The target is UPF0102 protein CL816_08640 from Legionellales: MPSPRQDQGYYVEQQAKRFLKKKGFIYLSQHFQCRFGEIDLIMKDGDTLVFVEVRSRQLSSYSNALESISLNKQRKLIKAIHVYLHSHQLPHLTDCRIDIVGKDGSNKLYWIQNALEVQY

The starting nanobody, numbered sequentially along its chain: QVQLQESGGGLEQAGDSLRLSCAASGLTFGINYIGWFRQAPGKEREFVAYIILELGLTYYTNSVKGRFTISRDNAKNTVYLQMNSLKPEDTAVYYCARRRGLRLGGSGAPVYYWGQGTQVTVSS

This is the structural model for those sequences.
């Protein structure tokens, strides 16, 4: 049985998964972890592989969800994505993107598509 | 500007070993895939191996797995291909190639930067 904190994160992740499935996304995996970082949810939108960062932290009135993710967290996510692609021997031309799904202070889901740009 | 210079090619006997080097300069921040491709006369260029420099992860085509090893020096500016148990079928021009990590939010084929190639010939 998960702890109370694990229950909250798990609940938001399940809400995000259900929400995206209603949008027509296909679920592939969750909680992918490697020594460089982790990925909360991995989904497919048509032929596009979508890596989903799930946020349960309340936003301030002026916060931007993108600005709330530290550069260090972003770098770890990018590394974990490349570990995932390497492990699954996916073609390097596969369309991919990073989305953010989270809950605001009113307990409503928000969804930011294509939220992070791959470092060049 | 990314520049790649291969060296180490030559004529070897079947069963011998050879080490190729790829000196890379101009690499950018982020994820860099450095790898080797080869092209035998009259054939298409084929993938051999890659290393993801920042992650240390390696991948090999089936025909070379167990015989070839890709590695990087501590200075992080040279990538090696150690080729053991050479076969006549390994005869080819070997090209070092670099691509950057995945371009998220966009589409299109990966863009490779190529070296000039180095000849490896394996006689029976």
């Amino acid at each position: 049985m998960p702890s109370p904190r694990q229950d909250q994160g798990y609940y938001v992740e399940q809400q995000a998964k259900r929400f995206l499935k209603k949008k027509g996304f296909i679920y592939l995996s969750q909680h992918f972890q490697c020594r460089f970082g982790e990925i909360d949810l991995i989904m497919k939108d048509g032929d596009t592989l979508v890596f989903v960062e799930v946020r349960s932290r309340q936003l301030s009135s002026y916060s931007n969800a993108l600005e709330s993710i530290s550069l260090n967290k972003q770098r770890k996510l990018i590394k974990a994505i490349h570990v995932y692609l390497h492990s699954h021997q996916l073609p390097h031309l596969t369309d991919c993107r990073i989305d953010i799904v989270g809950k605001d202070g009113s307990n409503k889901l928000y969804w930011i598509q294509n939220a992070l740009e791959v470092q060049y | 500007q990314v520049q790649l210079q291969e060296s180490g090619g030559g004529l070897e006997q079947a069963g011998d070993s050879l080490r190729l080097s790829c000196a890379a300069s101009g690499l950018t921040f982020g994820i860099n895939y450095i790898g080797w491709f080869r092209q035998a006369p009259g054939k298409e260029r084929e993938f051999v191996a890659y290393i993801i420099l920042e992650l240390g992860l390696t991948y090999y085509t089936n025909s070379v797995k167990g015989r070839f090893t890709i590695s990087r020096d501590n200075a992080k500016n040279t990538v090696y291909l150690q080729m053991n148990s050479l076969k006549p079928e390994d005869t080819a021009v070997y090209y070092c190639a670099r691509r950057r990590g995945l371009r998220l939010g966009g589409s299109g084929a990966p863009v490779y930067y190529w070296g000039q190639g180095t000849q490896v010939t394996v006689s029976s």

All structures and binding outcomes here come from computation, not from experiment.

Q: Binder Leu55, in CDR2, rests against target Phe36 and Lys79. What does p.Leu55Ile do?

A: It is predicted to impair binding, so the starting design remains the running best. Isoleucine keeps both contacts and adds target Val83. The contacts do not explain the loss, though branching nearer the backbone may fit less well.

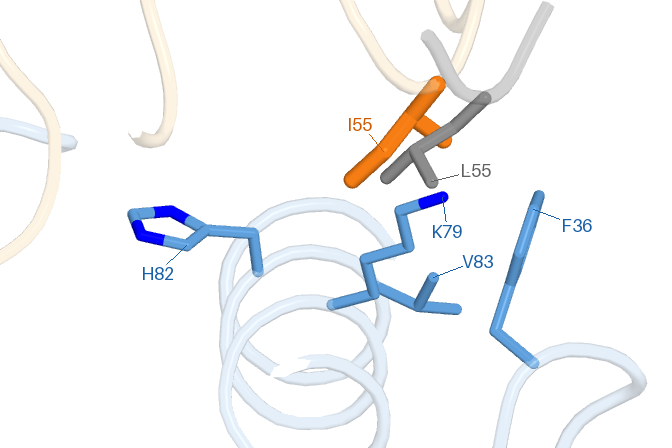
Here p.Leu55Ile is shown with target Phe36, Lys79, His82 and Val83, the old side chain gray, the new orange and the target blue. Here and below, any dashes link polar atoms that lie close in one sampled model; the description keeps to bonds found in a majority of the models.

Q: Binder Tyr50 hydrogen-bonds to target His86, and Gly101 grazes target His82. What if p.Tyr50Phe and p.Gly101Ser accompany p.Leu55His?

A: Predicted affinity is far lower, and the complex cannot be modelled reliably. Removing the hydroxyl at 50 or making 55 more polar could each be costly.

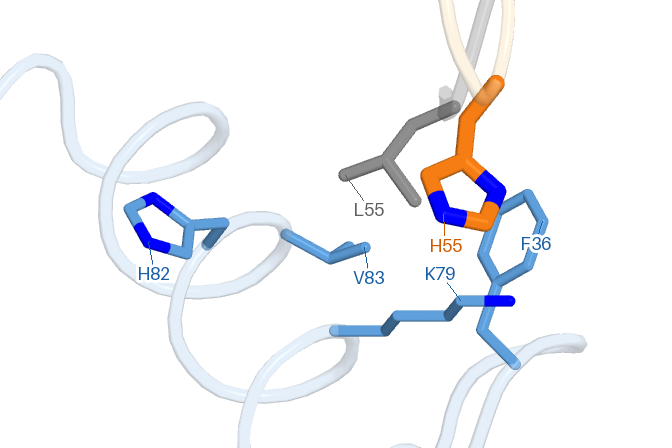
Overlaid on the earlier pose, p.Leu55His appears with target Phe36, Lys79, His82 and Val83.

Q: Binder Leu57 lies against Val83 and His86 on a target helix. How does p.Leu57Phe fare?

A: The variant is a much poorer predicted binder, with no dependable placement. A rigid ring is probably too bulky for this spot.

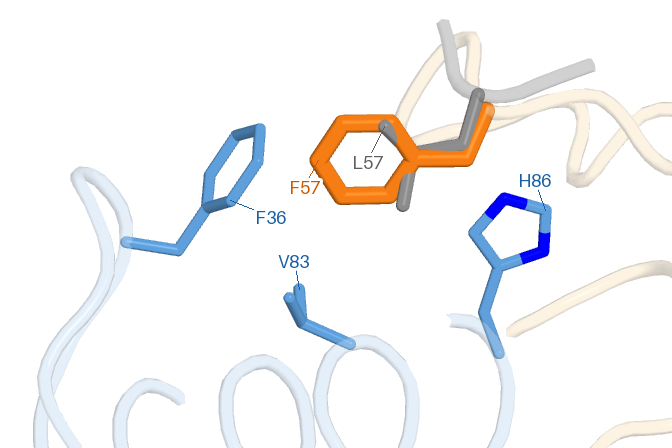
Target Phe36, Val83 and His86 are drawn with p.Leu57Phe.

Q: Binder Ile52 just brushes target His86. What about p.Ile52Thr with p.Leu57Tyr?

A: The modelled interaction gets much weaker, and its geometry is uncertain. This fits a dislike of rings at 57, although threonine may contribute.

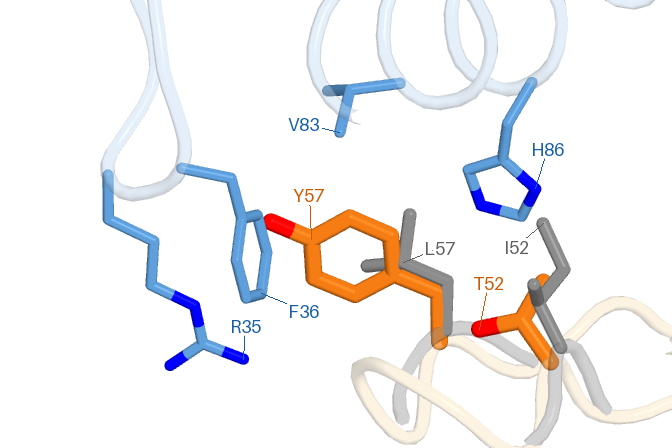
On the earlier pose, p.Leu57Tyr and p.Ile52Thr appear with target Arg35, Phe36, Val83 and His86.

Q: In CDR3, binder Arg103 skims target Val118 and Tyr120, while Gly105 skims target Cys96, Arg97 and Asn114. What follows from p.Arg103Ile with p.Gly105Lys?

A: The variant is predicted to bind better and becomes the running best. Ile103 nestles against target Ile81, His82, Cys96, Arg97 and Ile98. Lys105 pairs backbones with target Cys96, despite the nearby positive Arg97, and binder Gly101 and Gly106 gain backbone hydrogen bonds. Nonpolar burial and strand pairing plausibly help, but neither substitution is isolated.

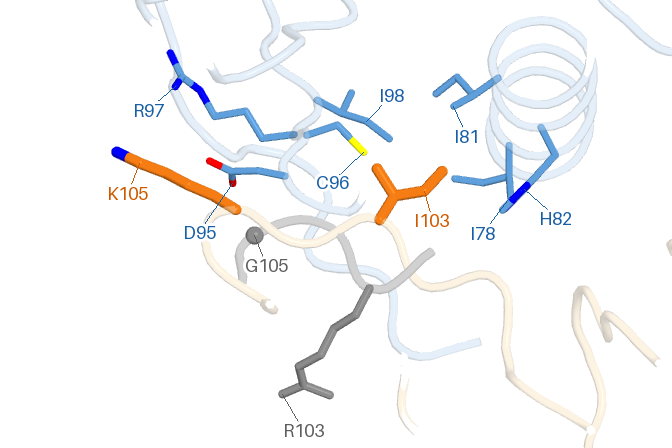
Both p.Arg103Ile and p.Gly105Lys appear with target Ile81, His82, Cys96, Arg97 and Ile98.

Q: Binder Arg100 lightly meets target Gln119 and Tyr120, Ala109 grazes target Thr94, and Ile103 holds its new contacts. What do p.Arg100Tyr, p.Ile103Arg and p.Ala109Ser do together?

A: Predicted affinity is lower. Tyr100 and Arg103 both lean on target Tyr120, while Ser109 finds no lasting partner. Losing the isoleucine's contacts and the bond from binder Gly101 to target His82 may outweigh those gains.

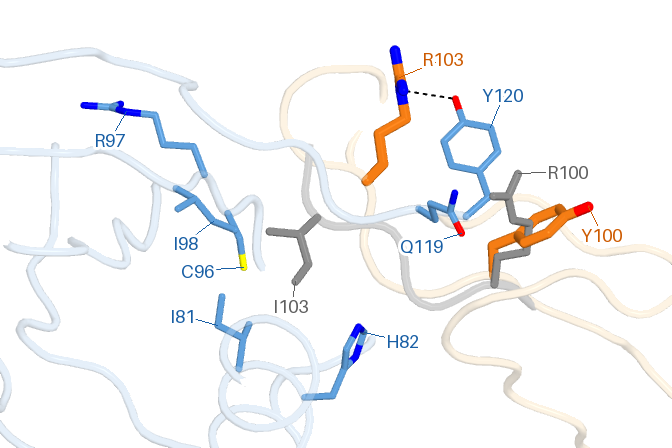
Target Ile81, His82, Cys96, Arg97, Ile98, Gln119 and Tyr120 accompany p.Ile103Arg and p.Arg100Tyr.

Q: And p.Arg100Tyr alone, replacing that light contact with the target's tail?

A: It is predicted to bind worse. The nanobody shifts, Tyr100 holds nothing consistently, and binder Ile103 loses target Ile81 and Cys96. The tyrosine seems to unsettle this arrangement of the loop.

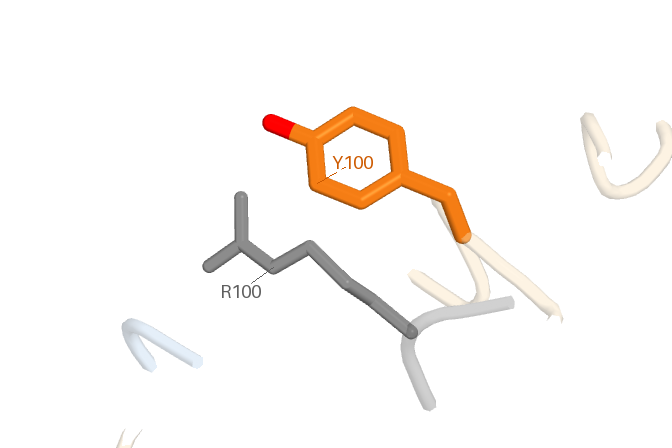
With the old binder laid onto the new pose, p.Arg100Tyr has no target residue close enough to draw.

Q: Binder Tyr112 has no regular target partner. What if p.Tyr112Ile joins p.Arg100Tyr and p.Ile103Arg?

A: This is a better predicted binder, and all three substitutions enter the running best. Tyr100 meets target Gln119 and Tyr120. Arg103 runs along target Leu93 and Thr94, forms a salt bridge with Asp95 and pairs backbones with Cys96. Ile112 makes no lasting contact. Since the same changes at 100 and 103 lose alongside Ser109, Ile112 may help indirectly, perhaps by repositioning the loop.

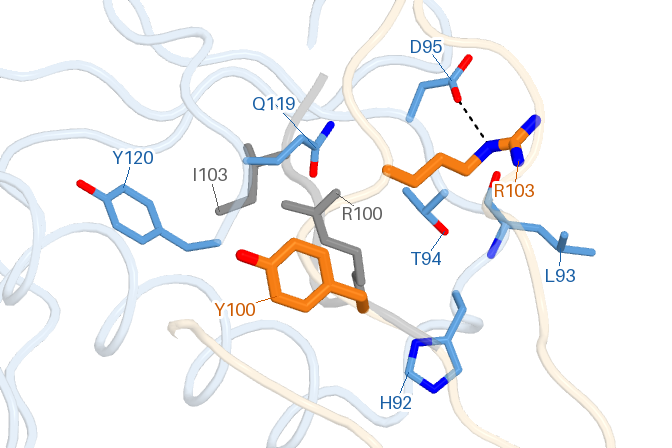
With the old binder laid onto the new pose, p.Ile103Arg and p.Arg100Tyr appear beside target His92, Leu93, Thr94, Asp95, Gln119 and Tyr120.

Q: Binder Leu55 still touches target Phe36 and Lys79, and Tyr59 touches target Gln89. How do p.Leu55Ser and p.Tyr59Leu fare?

A: They are predicted to impair binding severely, leaving no trustworthy model of the complex. Both side chains shrink, so lost surface contact is a likely cause.

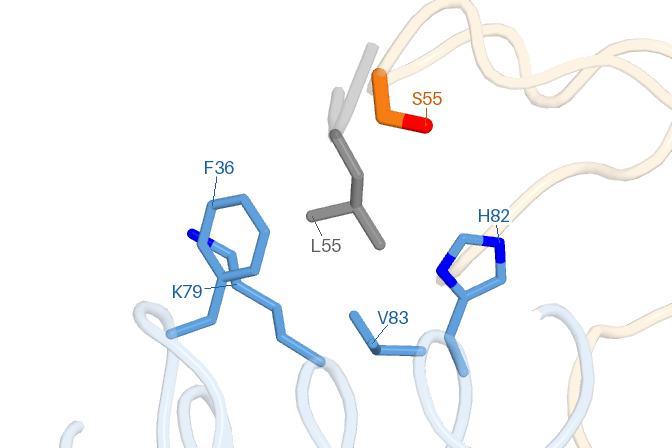
Target Phe36, Lys79, His82 and Val83 are drawn with p.Leu55Ser.

Q: Binder Gly106 now has no persistent hold on the target. Does p.Gly106Asn matter?

A: The modelled interaction gets far weaker. Asparagine has no hold either, so contacts offer no explanation. The loop may need glycine's backbone freedom.

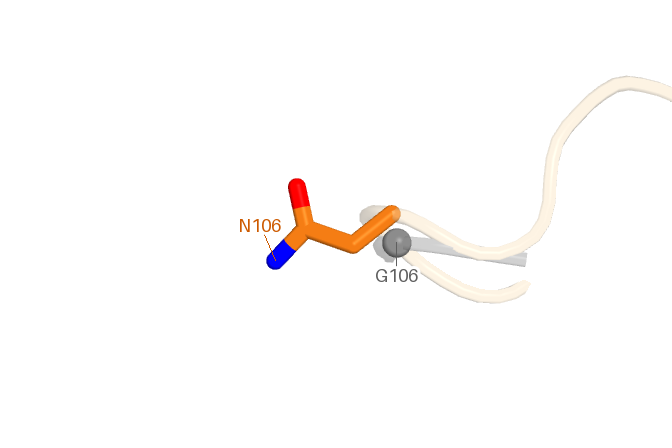
No target residue lies close enough to draw beside p.Gly106Asn.

Q: Binder Tyr100 sits against target Gln119 and Tyr120. What happens with p.Tyr100Gly?

A: Predicted affinity is about the same, and the running best stands. Those contacts vanish, as does one between binder Ile31 and target Tyr120, so they apparently contribute little.

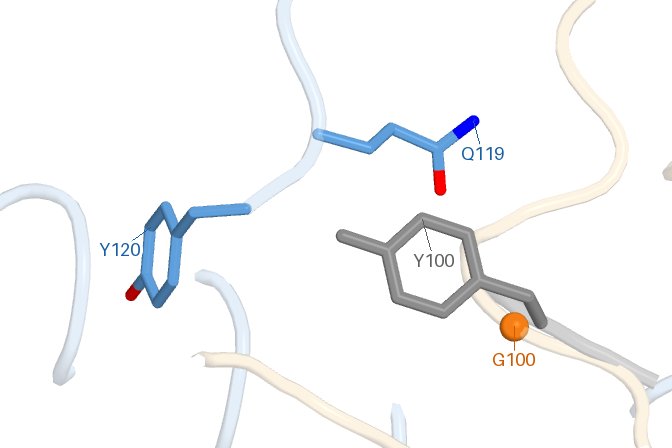
Target Gln119 and Tyr120 are shown with p.Tyr100Gly.

Q: Binder Phe29, in CDR1, touches target Arg75. What if p.Phe29Asn accompanies p.Tyr100Gly?

A: Predicted binding is essentially unchanged, and neither substitution is kept. Asn29 lets go of target Arg75, suggesting that this contact is dispensable too.

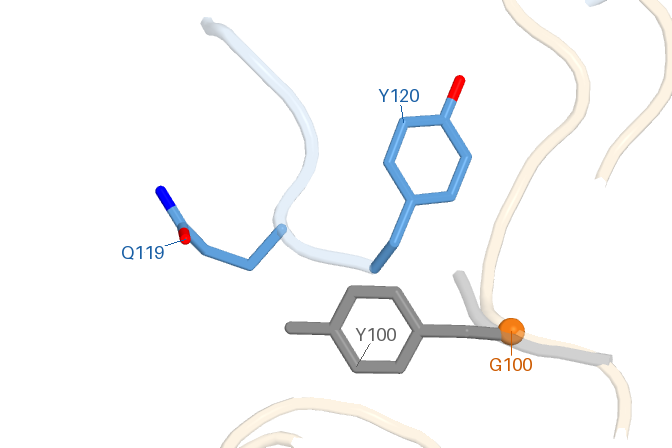
This variant's p.Tyr100Gly appears beside target Gln119 and Tyr120.

Q: Binder Arg99 hydrogen-bonds to target His92. What does p.Arg99Leu do alongside p.Phe29Ser, again at the Arg75 contact?

A: The variant is predicted to bind much worse. Leu99 touches target His92 but cannot hydrogen-bond through its side chain, and Ser29 disengages. Because 29 tolerates asparagine, suspicion falls mainly on 99.

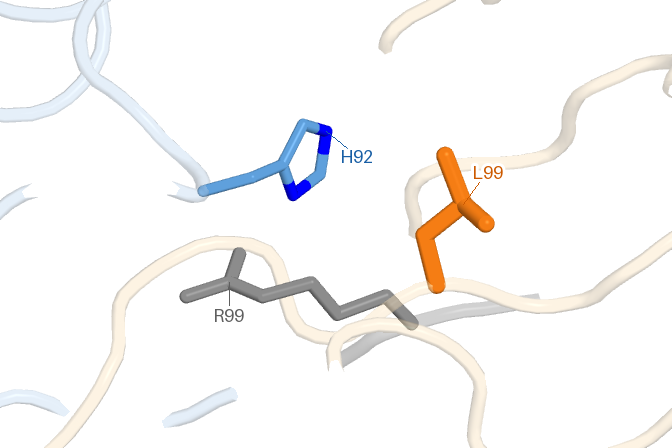
Target His92 is shown with p.Arg99Leu.

Q: Binder Tyr50 bonds to target His86, and Tyr100 meets the target's tail. What about p.Tyr50Lys with p.Tyr100His?

A: Predicted affinity drops sharply. Lys50 bonds to target His92 instead, and His100 only brushes target Gln119. As 100 tolerates glycine, abandoning His86 is the likelier cause.

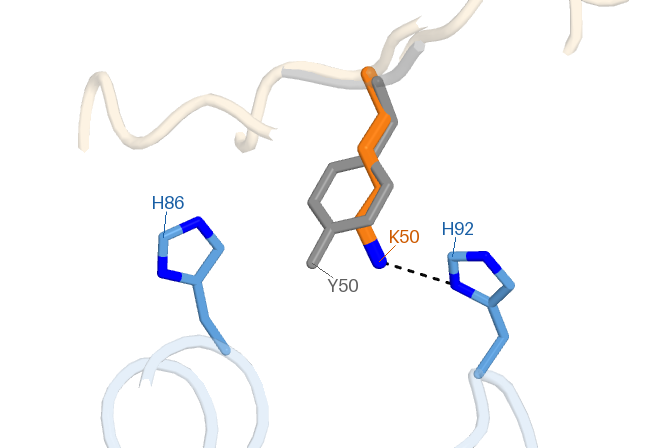
Target His86 and His92 are drawn with p.Tyr50Lys.

Q: Binder Leu57 covers target Val83 and His86, while Lys105 touches target Thr48 and pairs with Cys96. What follows from p.Leu57Gly with p.Lys105Gly?

A: The result is a far poorer predicted binder that cannot be placed with any certainty. Stripping both side chains probably loosens two separate anchors.

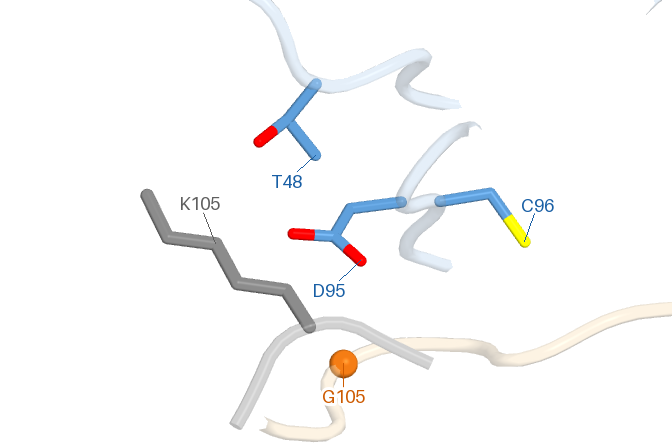
Overlaid on the earlier pose, p.Lys105Gly appears with target Thr48, Asp95 and Cys96.

Q: Binder Leu102 nestles among target Ile81, His82 and Cys96, its backbone bonding to Gln119 and Tyr120, and binder Ser107 grazes target Gln119. How do p.Leu102Gln and p.Ser107Asn fare?

A: The modelled interaction gets much weaker. Gln102 hydrogen-bonds to target His82 and touches Val118 and Tyr120, Asn107 disengages, and binder Arg103 loses its backbone pairing. A polar amide probably suits the leucine's largely nonpolar site badly, though Asn107 may share the blame.

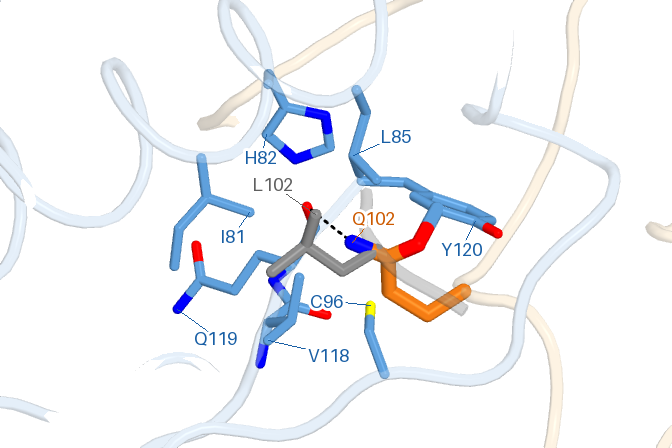
Target Ile81, His82, Leu85, Cys96, Val118, Gln119 and Tyr120 accompany p.Leu102Gln.

Q: Binder Tyr33 hydrogen-bonds to target His82 and also touches His92. What does p.Tyr33Arg do, combined with p.Tyr100Gly at the target's tail?

A: The pair is predicted to impair binding greatly. Arg33 only skims the two histidines. Since p.Tyr100Gly alone is neutral, losing the ring and hydroxyl at 33 probably explains it.

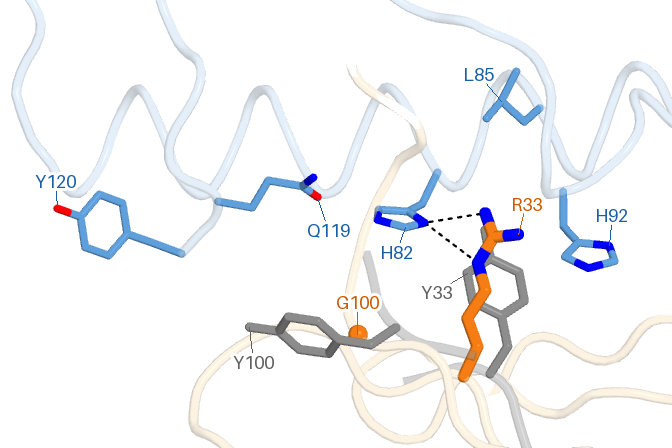
Both p.Tyr33Arg and p.Tyr100Gly appear with target His82, Leu85, His92, Gln119 and Tyr120.

Q: Binder Val111, in CDR3, makes no sustained target contact. What does p.Val111Pro do?

A: It is predicted to improve binding and joins the running best. Proline makes no sustained contact either, but binder Ile31 now pairs backbones with target Tyr120, which Tyr100 releases, and binder Arg103 bonds to the backbone of target His92. Proline may stiffen the loop in a favorable shape.

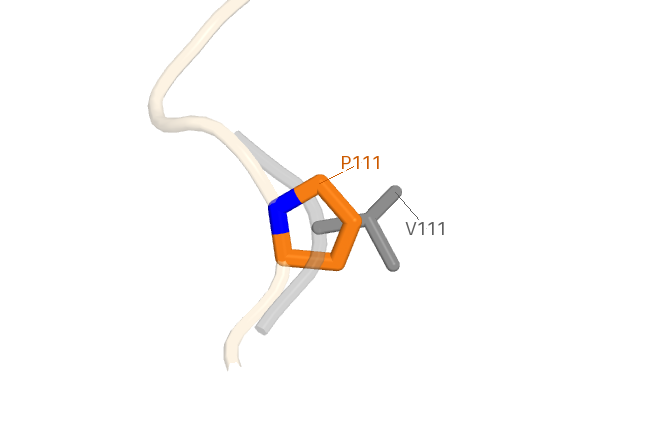
No target residue is near enough to draw with p.Val111Pro.

The best design overall carries p.Arg100Tyr, p.Gly105Lys, p.Val111Pro and p.Tyr112Ile, and is predicted to bind far better than the start, with a confidently modelled interface: QVQLQESGGGLEQAGDSLRLSCAASGLTFGINYIGWFRQAPGKEREFVAYIILELGLTYYTNSVKGRFTISRDNAKNTVYLQMNSLKPEDTAVYYCARRYGLRLKGSGAPPIYWGQGTQVTVSS

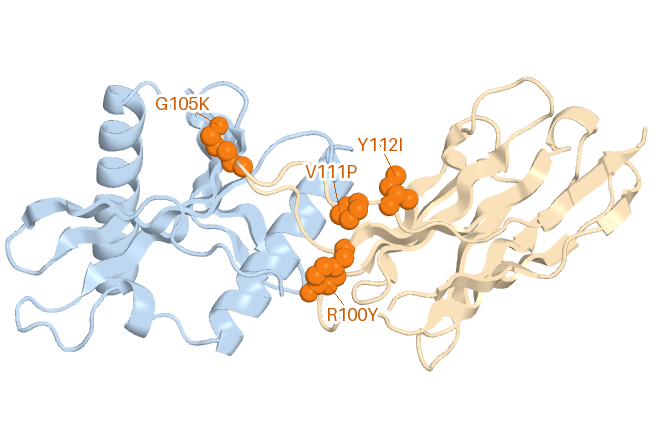
The whole final complex shows the target in pale blue, the binder in pale orange and side chains that differ from the start as orange spheres.

Along the target's helix, the predictions favor binder tyrosines at 33 and 50, hydrogen-bonding to target His82 and His86. They favor leucines at binder 55, 57 and 102, against target Phe36 and Lys79, Val83 and His86, and Ile81 and His82, respectively. Binder Tyr59 at target Gln89 and Arg99 at target His92 also look worth keeping.

In CDR3, they favor backbone pairing with target Cys96 through Arg103 and Lys105, a salt bridge from Arg103 to target Asp95, and Gly106, Pro111 and Ile112, which probably shape the loop. Binder positions 29 and 100 appear forgiving in the later loop arrangement. The predictions argue against rings at 57, isoleucine at 55, polar replacements for the leucines, positive charges at 33 or 50, and asparagine at 106, although several of these are seen only in combination.